User: An arginine on a loop of my target, an HTH-type transcriptional regulator, is surrounded by side chains from an 81-residue minibinder. How do the two proteins meet?

Target: MLVTREADYAIRCVLEVARAGHTNATRVALAQGISPTFLGKIVQSLAKAGILATRRGVGGGITLAKPPERFTLLDVIEAVEGRLAIIECLRSPEGCPHAEECPAFPYLELAQERLRDTLDVPFAELLQGAGVPPAEELLPPLEPRSAGNGHGARPRVRTPDPAAGGDA

Starting binder: EIYFENLGNFIFVEVNGIEYLLMEFQNSDGKIVFSISRADEEGIDFTRPSDDYYVVPNYDELSDEELKEQLKEALKEILAQ

This is the structural model for those sequences.
Amino acid sequence: MLVTREADYAIRCVLEVARAGHTNATRVALAQGISPTFLGKIVQSLAKAGILATRRGVGGGITLAKPPERFTLLDVIEAVEGRLAIIECLRSPEGCPHAEECPAFPYLELAQERLRDTLDVPFAELLQGAGVPPAEELLPPLEPRSAGNGHGARPRVRTPDPAAGGDA
Amino acid sequence: EIYFENLGNFIFVEVNGIEYLLMEFQNSDGKIVFSISRADEEGIDFTRPSDDYYVVPNYDELSDEELKEQLKEALKEILAQ
């Protein structure tokens, strides 16, 4: 699974910390409906990645370790999931053993790049409220297949179309 | 009567292959207390420590690493009872 429950909760956790400025794990867990054990693990991972700063004791808690302009949605996801990859071998340091002879591999590699580019959004942009731009604004223009994969506009950062799954 | 405030700090400690969640509280006397629960326990009460809690002596004098080690030793002693 590309985005798990851990990643979803990590995103919600960072949103809550950023909006509160200074909070603690108990308040985040209650606000987001997350079990304390699960949130504790997420906070540890985010702190290890340098996204959150934690301090124990009275007056302690959780803050952002750096401004939300300095890390991305992808950084938050990967802090809890590890390297995000569309297929398993693109995650592995050994790579994909049949890549050069597989006619599908160039398309999978391009899909991987687009997935990561789409999520490479400064986290500050998520903090501009609950609104997600309409899918038309965020989806790349459809390109004819004869245009080639290296030509044309790079996809702009877009929110996935929430209705796309309804056609199946 | 002693009251507790959850400070929101969670520490995970493993003893004998079992992971424990230690939650930081301050009591009404100003002392730092850690509530001890199994990490897989459902329905953990955040408003007060469990019956198995540990009052940290010299809290302000401990590094984070020293605190974690002290909590692990306290947990081992509690489990041996």

Expert: That is target Arg56, contacted by binder Asn9, Tyr59, Leu62, Asp64 and Leu67. The binder also reaches the adjoining Gly57 and Val58, while its strands lie against target helices bearing Ala25, Thr26, Pro36, Thr37, Gly40 and Lys41. Nothing here is assayed: structures and binding effects alike are a model's predictions. Each round mutates the template, meaning the best binder so far.

User: Binder Glu24 hydrogen-bonds to the backbone of target Gly57, and Leu67 rests against Arg56. Quick sanity check on p.Glu24Asp with p.Leu67Ala: gain, loss, or wash?

Expert: A large predicted loss. The variant has no reliable placement on the target. Both side chains get shorter and may fall short of their partners.

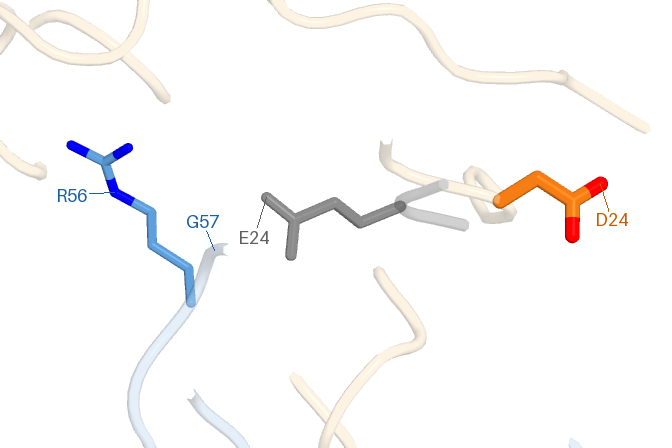
p.Glu24Asp overlaid on the template's pose, with the old side chain gray, the new one orange, and target Arg56 and Gly57 blue. These views use one predicted model apiece and draw its polar contacts as dashes; the text counts only contacts that most of the models share.

User: Binder Phe12 covers target Thr37, Gly40, Lys41 and Gln44, Glu24 bonds to Gly57, and Gln26 touches Val58. Tell me whether p.Phe12Asp, p.Glu24Met and p.Gln26Asn leave binding better or worse.

Expert: Far worse, by prediction, with no trustworthy pose. Replacing an aromatic face with a charge could be costly, as could removing the hydrogen-bonding carboxylate at 24.

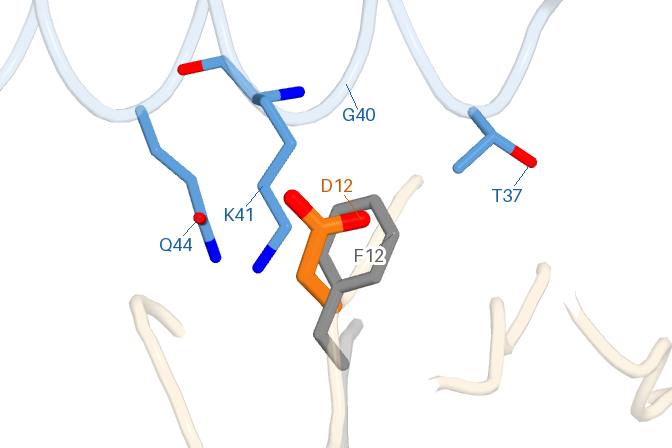
p.Phe12Asp overlaid on the template's pose beside target Thr37, Gly40, Lys41 and Gln44.

User: Binder Asn6 hydrogen-bonds to target Thr26, Leu7 lies against Gly57 and Val58, and Ala39's backbone bonds to Thr37. Is the p.Asn6Met, p.Leu7Phe, p.Ala39Val variant predicted to bind more strongly?

Expert: No, it is predicted to bind far more weakly. Its position is uncertain, so the lost amide and added bulk are only possible causes.

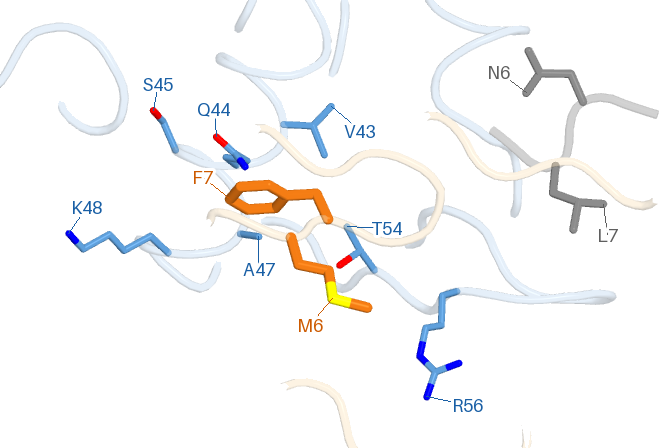
p.Leu7Phe and p.Asn6Met overlaid on the template's pose, with target Gln44, Lys48, Thr54 and Arg56.

User: Binder Phe4 has no steady target contact, while Phe10 touches target Ala25, Pro36 and Gly40. Is the effect of p.Phe4Tyr with p.Phe10Met on affinity positive, negative, or null?

Expert: Positive in the model, and this becomes the template. Met10 keeps Pro36 and Gly40, while Tyr4 stays out of steady contact. Binder Leu21 now meets target Thr37, although Ala39 loses its bond there. Flexible methionine may settle against the helix more easily than a ring, but neither mutation is tested alone.

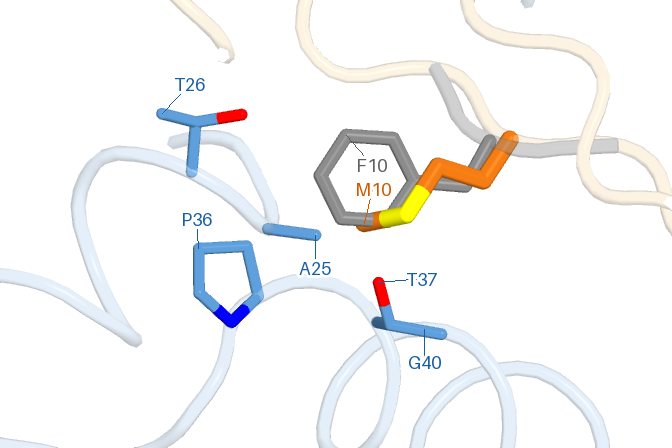
p.Phe10Met among target Ala25, Thr26, Pro36, Thr37 and Gly40.

User: Binder Tyr59 hydrogen-bonds to target Arg56 and Gly57, Leu62's backbone bonds to Arg56, and Leu67 leans on it. Is binding enhanced by p.Tyr59Phe, p.Leu62Ile and p.Leu67Tyr?

Expert: No, predicted binding is greatly diminished. All the new residues still contact Arg56, but binder Asn9 no longer does, and Phe59 lacks the bond to Gly57's backbone. The missing hydroxyl is a plausible contributor.

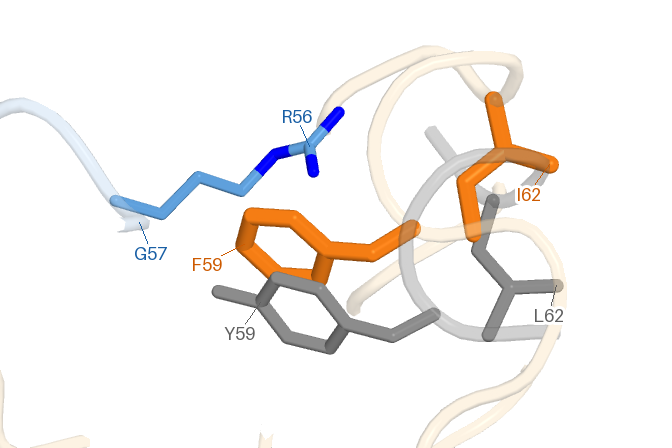
p.Tyr59Phe and p.Leu62Ile beside target Arg56 and Gly57.

User: Binder Gln26 touches target Val58, Tyr59 holds Arg56 and Gly57, and Ser63 grazes Arg56. Quick check on p.Gln26Met, p.Tyr59Ala and p.Ser63Tyr: gain, loss, or wash?

Expert: A heavy computed loss, without a dependable pose. Alanine removes both ring and hydroxyl at 59, which probably loosens the hold on the target loop.

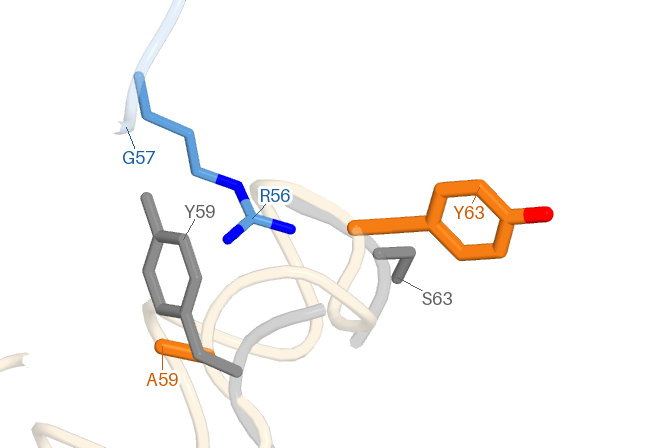
p.Tyr59Ala and p.Ser63Tyr overlaid on the template's pose near target Arg56 and Gly57.

User: Binder Phe46 touches target Pro36, while Met23 and Glu61 lack steady target contacts. Do p.Met23Ile, p.Phe46Pro and p.Glu61Asp leave binding better or worse than the template's?

Expert: Better, by prediction, so all three join the template. Pro46 nestles against target Thr26 and Pro36, Ile23 brushes Thr26, and Asp61 makes no steady contact. Binder Met10 gains target Ala25, Leu21 moves from Thr37 to Pro36, and Ala39 recovers its bond to Thr37. Proline restricts the backbone and may hold its loop in a fitting shape, though its share is not isolated.

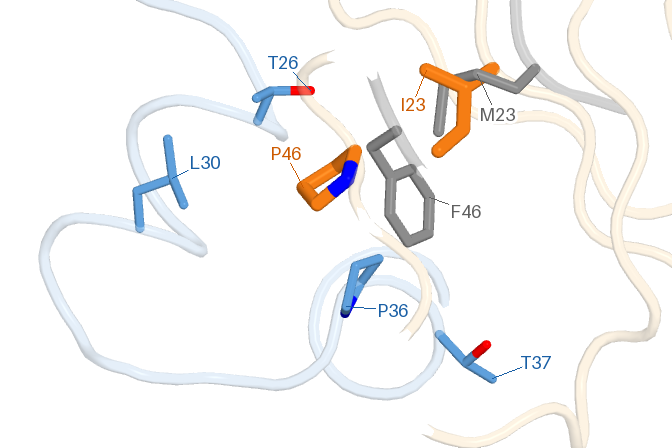
p.Phe46Pro and p.Met23Ile near target Thr26, Leu30, Pro36 and Thr37.

User: Binder Glu1 has no steady target contact, and Asn9 lies against target Arg56. Is the p.Glu1Gly, p.Asn9Glu variant predicted to bind more strongly?

Expert: No, it appears comparable, and the template stays. The pose shifts, and binder Tyr53 meets target Pro160. Glu9 still touches Arg56 but forms no salt bridge: neighboring opposite charges do not guarantee one.

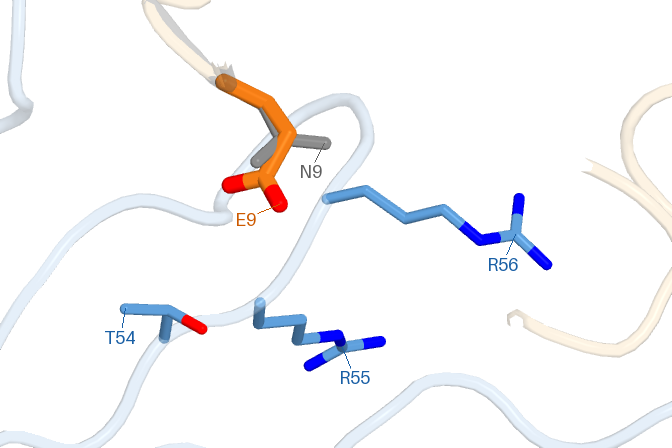
p.Asn9Glu near target Thr54, Arg55 and Arg56, with the old binder overlaid on the new pose.

User: Binder Phe12 covers target Thr37, Gly40 and Lys41, and Pro46 meets Thr26 and Pro36. Is the effect of p.Phe12Leu with p.Pro46Phe positive, negative, or null?

Expert: Strongly negative for predicted affinity. Phe46 keeps the same partners, but Leu12 misses Thr37, and binder Ile44 loses target Pro36. Glycine leaves a flat patch on a helix, which a ring may cover better than leucine does. Undoing the proline may also cost.

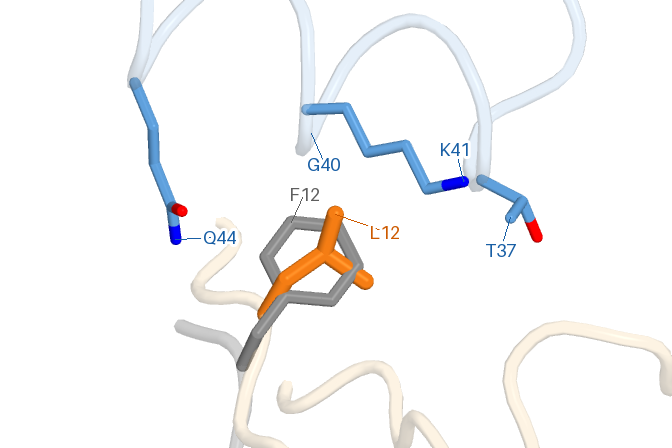
p.Phe12Leu facing target Thr37, Gly40, Lys41 and Gln44.

User: Binder Glu24 bonds to target Gly57, and Ile44 touches Pro36. Is binding enhanced by p.Glu24Trp with p.Ile44Leu?

Expert: No, it is sharply diminished in the model, which cannot place the binder reliably. Aspartate, methionine and tryptophan at 24 all accompany this result, suggesting that glutamate's reach and carboxylate both matter, although each comes with other mutations.

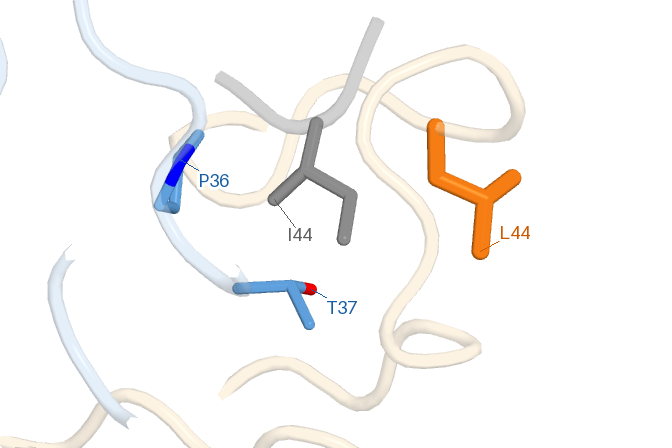
p.Ile44Leu overlaid on the template's pose beside target Pro36 and Thr37.

User: Binder Asn9 touches target Arg56, and Met10 spans Ala25, Pro36 and Gly40. Sanity check on p.Asn9Glu with p.Met10Leu: gain, loss, or wash?

Expert: A predicted loss. The pose shifts, with Glu9 still on Arg56 and Leu10 retaining only Ala25. Since Glu9 also appears in a neutral variant, suspicion falls on leucine's shorter, branched shape.

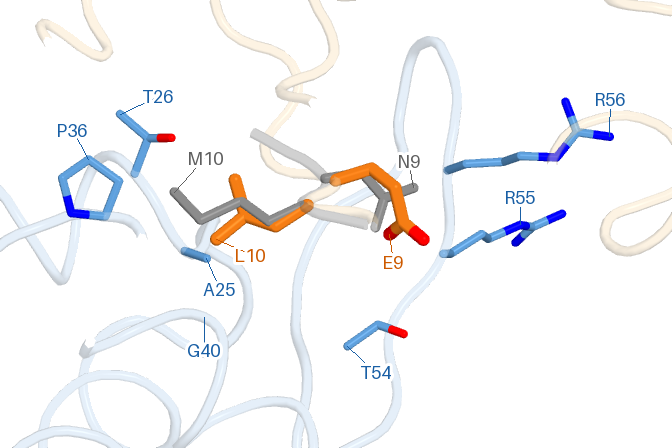
p.Met10Leu and p.Asn9Glu with target Ala25, Pro36, Gly40 and Arg56.

User: Binder Asn6 bonds to target Thr26, and Glu19 forms a salt bridge with Lys41. Tell me whether p.Asn6Asp with p.Glu19Met leaves binding better or worse.

Expert: Much worse, as computed. In a shifted pose, Asp6 hydrogen-bonds to target Asn24 and Thr26, but uncharged Met19 loses Lys41. Binder Leu7 also leaves Val58, and Phe12 leaves Thr37. The new bonds apparently cannot repay the lost salt bridge and packing.

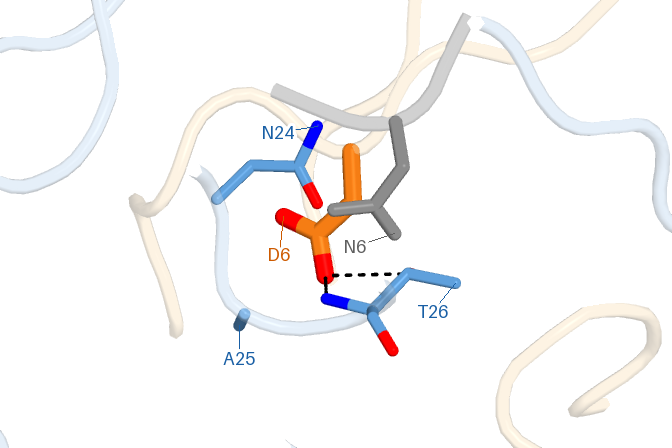
p.Asn6Asp near target Asn24, Ala25 and Thr26, with the old binder overlaid on the new pose.

User: Binder Glu19 pairs with target Lys41, and Leu21 rests on Pro36. Is the p.Glu19Asp, p.Leu21Val variant predicted to bind more strongly?

Expert: No, it is expected to bind far more weakly. Asp19 has no steady contact, and Val21 only skims Pro36 and Thr37. Binder Gly8 and Phe12 gain backbone bonds to target Ala25 and Gln44 respectively, but Phe12 comes off Thr37 and Gly40. Keeping charge and hydrophobicity seems insufficient when reach is lost.

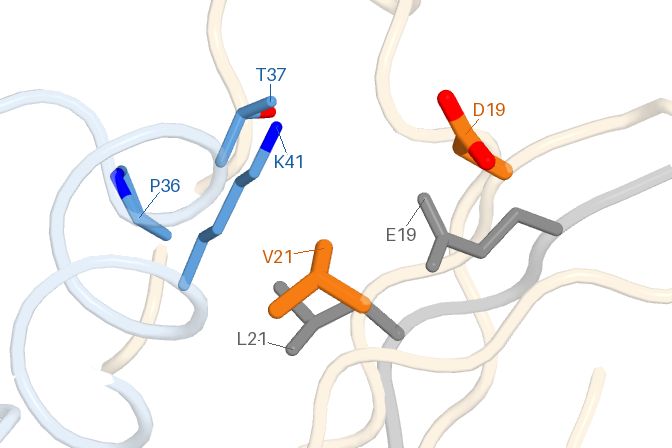
p.Leu21Val and p.Glu19Asp facing target Pro36, Thr37 and Lys41.

User: Binder Thr47 touches target Leu30, and Asp64 forms a salt bridge with Arg56. Is the effect of p.Thr47Tyr with p.Asp64Ile positive, negative, or null?

Expert: Strongly negative for modelled affinity. The binder shifts, Tyr47 retains Leu30, and Ile64 hardly reaches Arg56. Depriving the arginine of its countercharge is a likely cost.

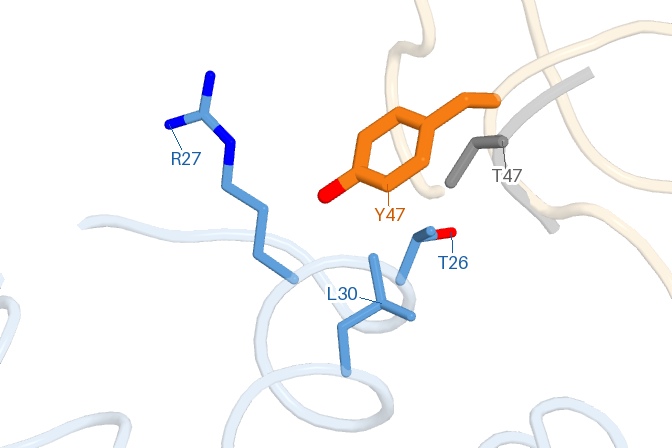
p.Thr47Tyr beside target Thr26, Arg27 and Leu30.

User: Binder Met10 contacts target Ala25, Pro36 and Gly40, and Asp64 pairs with Arg56. Is binding enhanced by p.Met10Ile with p.Asp64Tyr?

Expert: No, it is predicted to be greatly diminished. Ile10 keeps methionine's partners, but Tyr64 has no steady contact, and binder Tyr59 loses its hydrogen bond to Arg56. This again points toward the salt bridge, without clearing isoleucine.

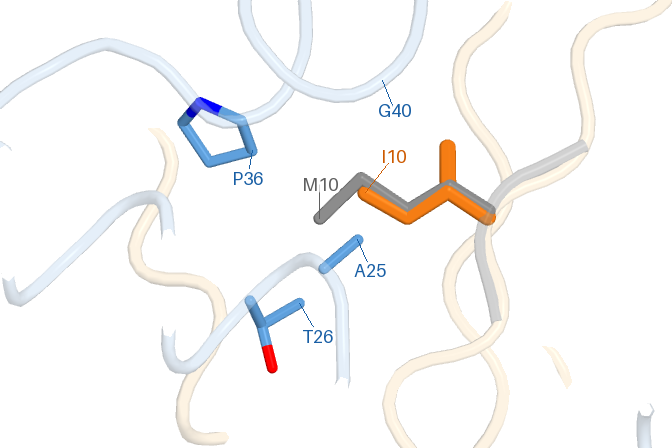
p.Met10Ile among target Ala25, Thr26, Pro36 and Gly40.

User: Binder Tyr59 lies against and bonds to target Arg56 and Gly57, while Ser63 just brushes Arg56. For p.Tyr59Gln with p.Ser63Tyr: gain, loss, or wash?

Expert: A large predicted loss, with no credible placement. Glutamine can hydrogen-bond but probably cannot replace the ring's packing. Tyr63 also accompanies the earlier Ala59, so it may contribute to both losses.

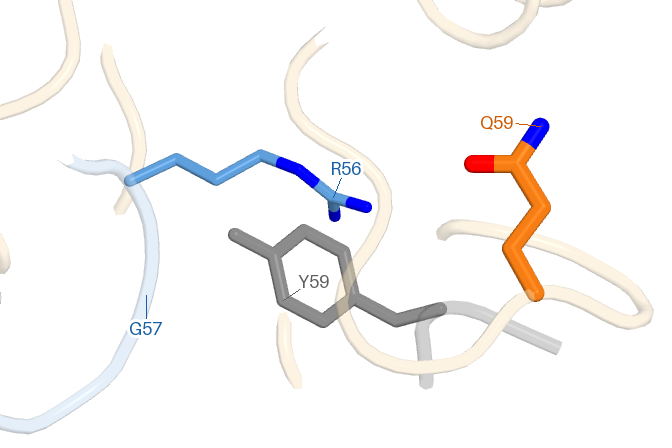
p.Tyr59Gln overlaid on the template's pose beside target Arg56 and Gly57.

User: Binder Asn6 bonds to target Thr26, Leu7 covers Gly57 and Val58, and Asn9 touches Arg56. Do p.Asn6Leu, p.Leu7Lys and p.Asn9Val leave binding better or worse?

Expert: Far worse in the model, and the pose moves. Leu6 touches Thr26 without the hydrogen bond, though its backbone bonds to target Asn24. Lys7 loses Val58, Val9 keeps Arg56, and binder Leu21 gains Thr37. Reversing the polar and hydrophobic pattern at 6 and 7 may mismatch both sites.

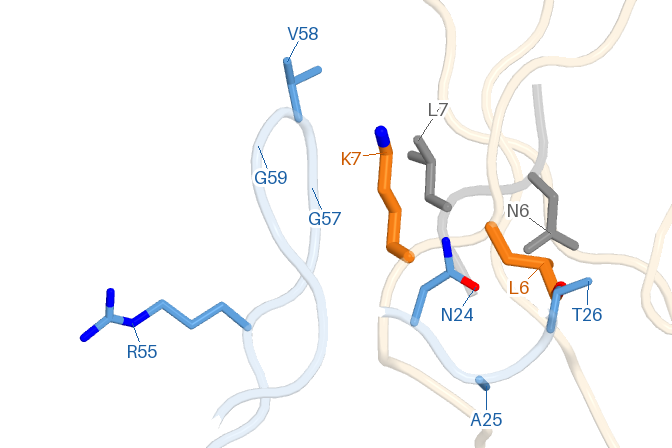
p.Leu7Lys and p.Asn6Leu near target Asn24, Thr26, Gly57 and Val58.

User: Binder Leu7 meets target Gly57 and Val58, Glu19 pairs with Lys41, and Pro46 touches Thr26 and Pro36. Is the p.Leu7Tyr, p.Glu19Asp, p.Pro46Trp variant predicted to bind more strongly?

Expert: No, predicted binding is far weaker, and the pose is too uncertain to explain why. Large rings may crowd the interface, while aspartate may again fall short of Lys41.

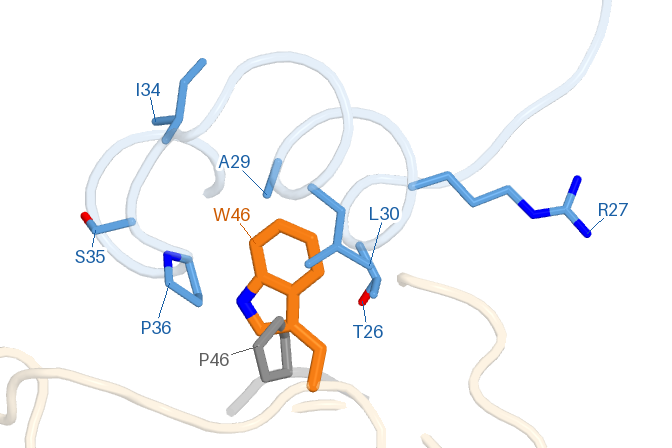
p.Pro46Trp overlaid on the template's pose near target Thr26, Leu30 and Pro36.

User: Which design comes out best overall?

Expert: The template from round seven, carrying p.Phe4Tyr, p.Phe10Met, p.Met23Ile, p.Phe46Pro and p.Glu61Asp. It is predicted to bind far better than the start, with a confidently modelled interface.

Its sequence: EIYYENLGNMIFVEVNGIEYLLIEFQNSDGKIVFSISRADEEGIDPTRPSDDYYVVPNYDDLSDEELKEQLKEALKEILAQ

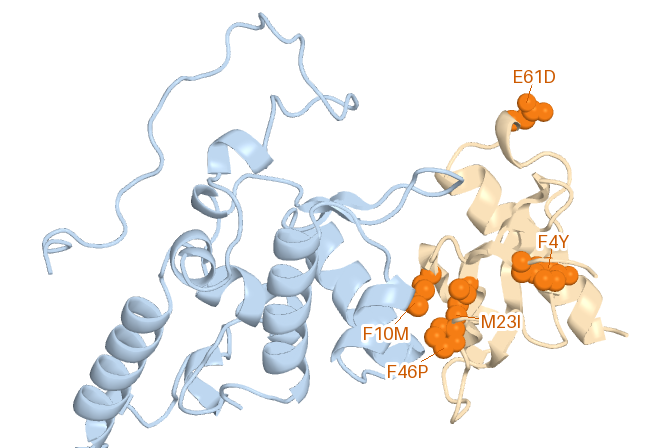
The final complex, with the target pale blue, the binder pale orange, and side chains that differ from the start as orange spheres.

User: What does this target want from a binder?

Expert: At the target's Arg56 to Val58 loop, the predictions favor polar partners supported by packing. Binder Tyr59 supplies a ring and hydroxyl, Asp64 a countercharge, and Glu24 a carboxylate that reaches Gly57's backbone, while Leu7 and Leu67 add hydrophobic contact.

Along the target helices, they favor flexible binder Met10 across Ala25, Pro36 and Gly40, aromatic Phe12 over Thr37 and Gly40, and nonpolar Leu21, Ile44 and Pro46 around Pro36. Binder Asn6 offers an amide to target Thr26, and Glu19 a long acidic side chain to Lys41.

Because the mutations come in groups, these preferences are inferences. Taken together, the predictions favor keeping both salt bridges and avoiding shorter side chains at binder positions 19, 21 and 24, replacements for Phe12 or Tyr59, and bulky rings at 7 or 46.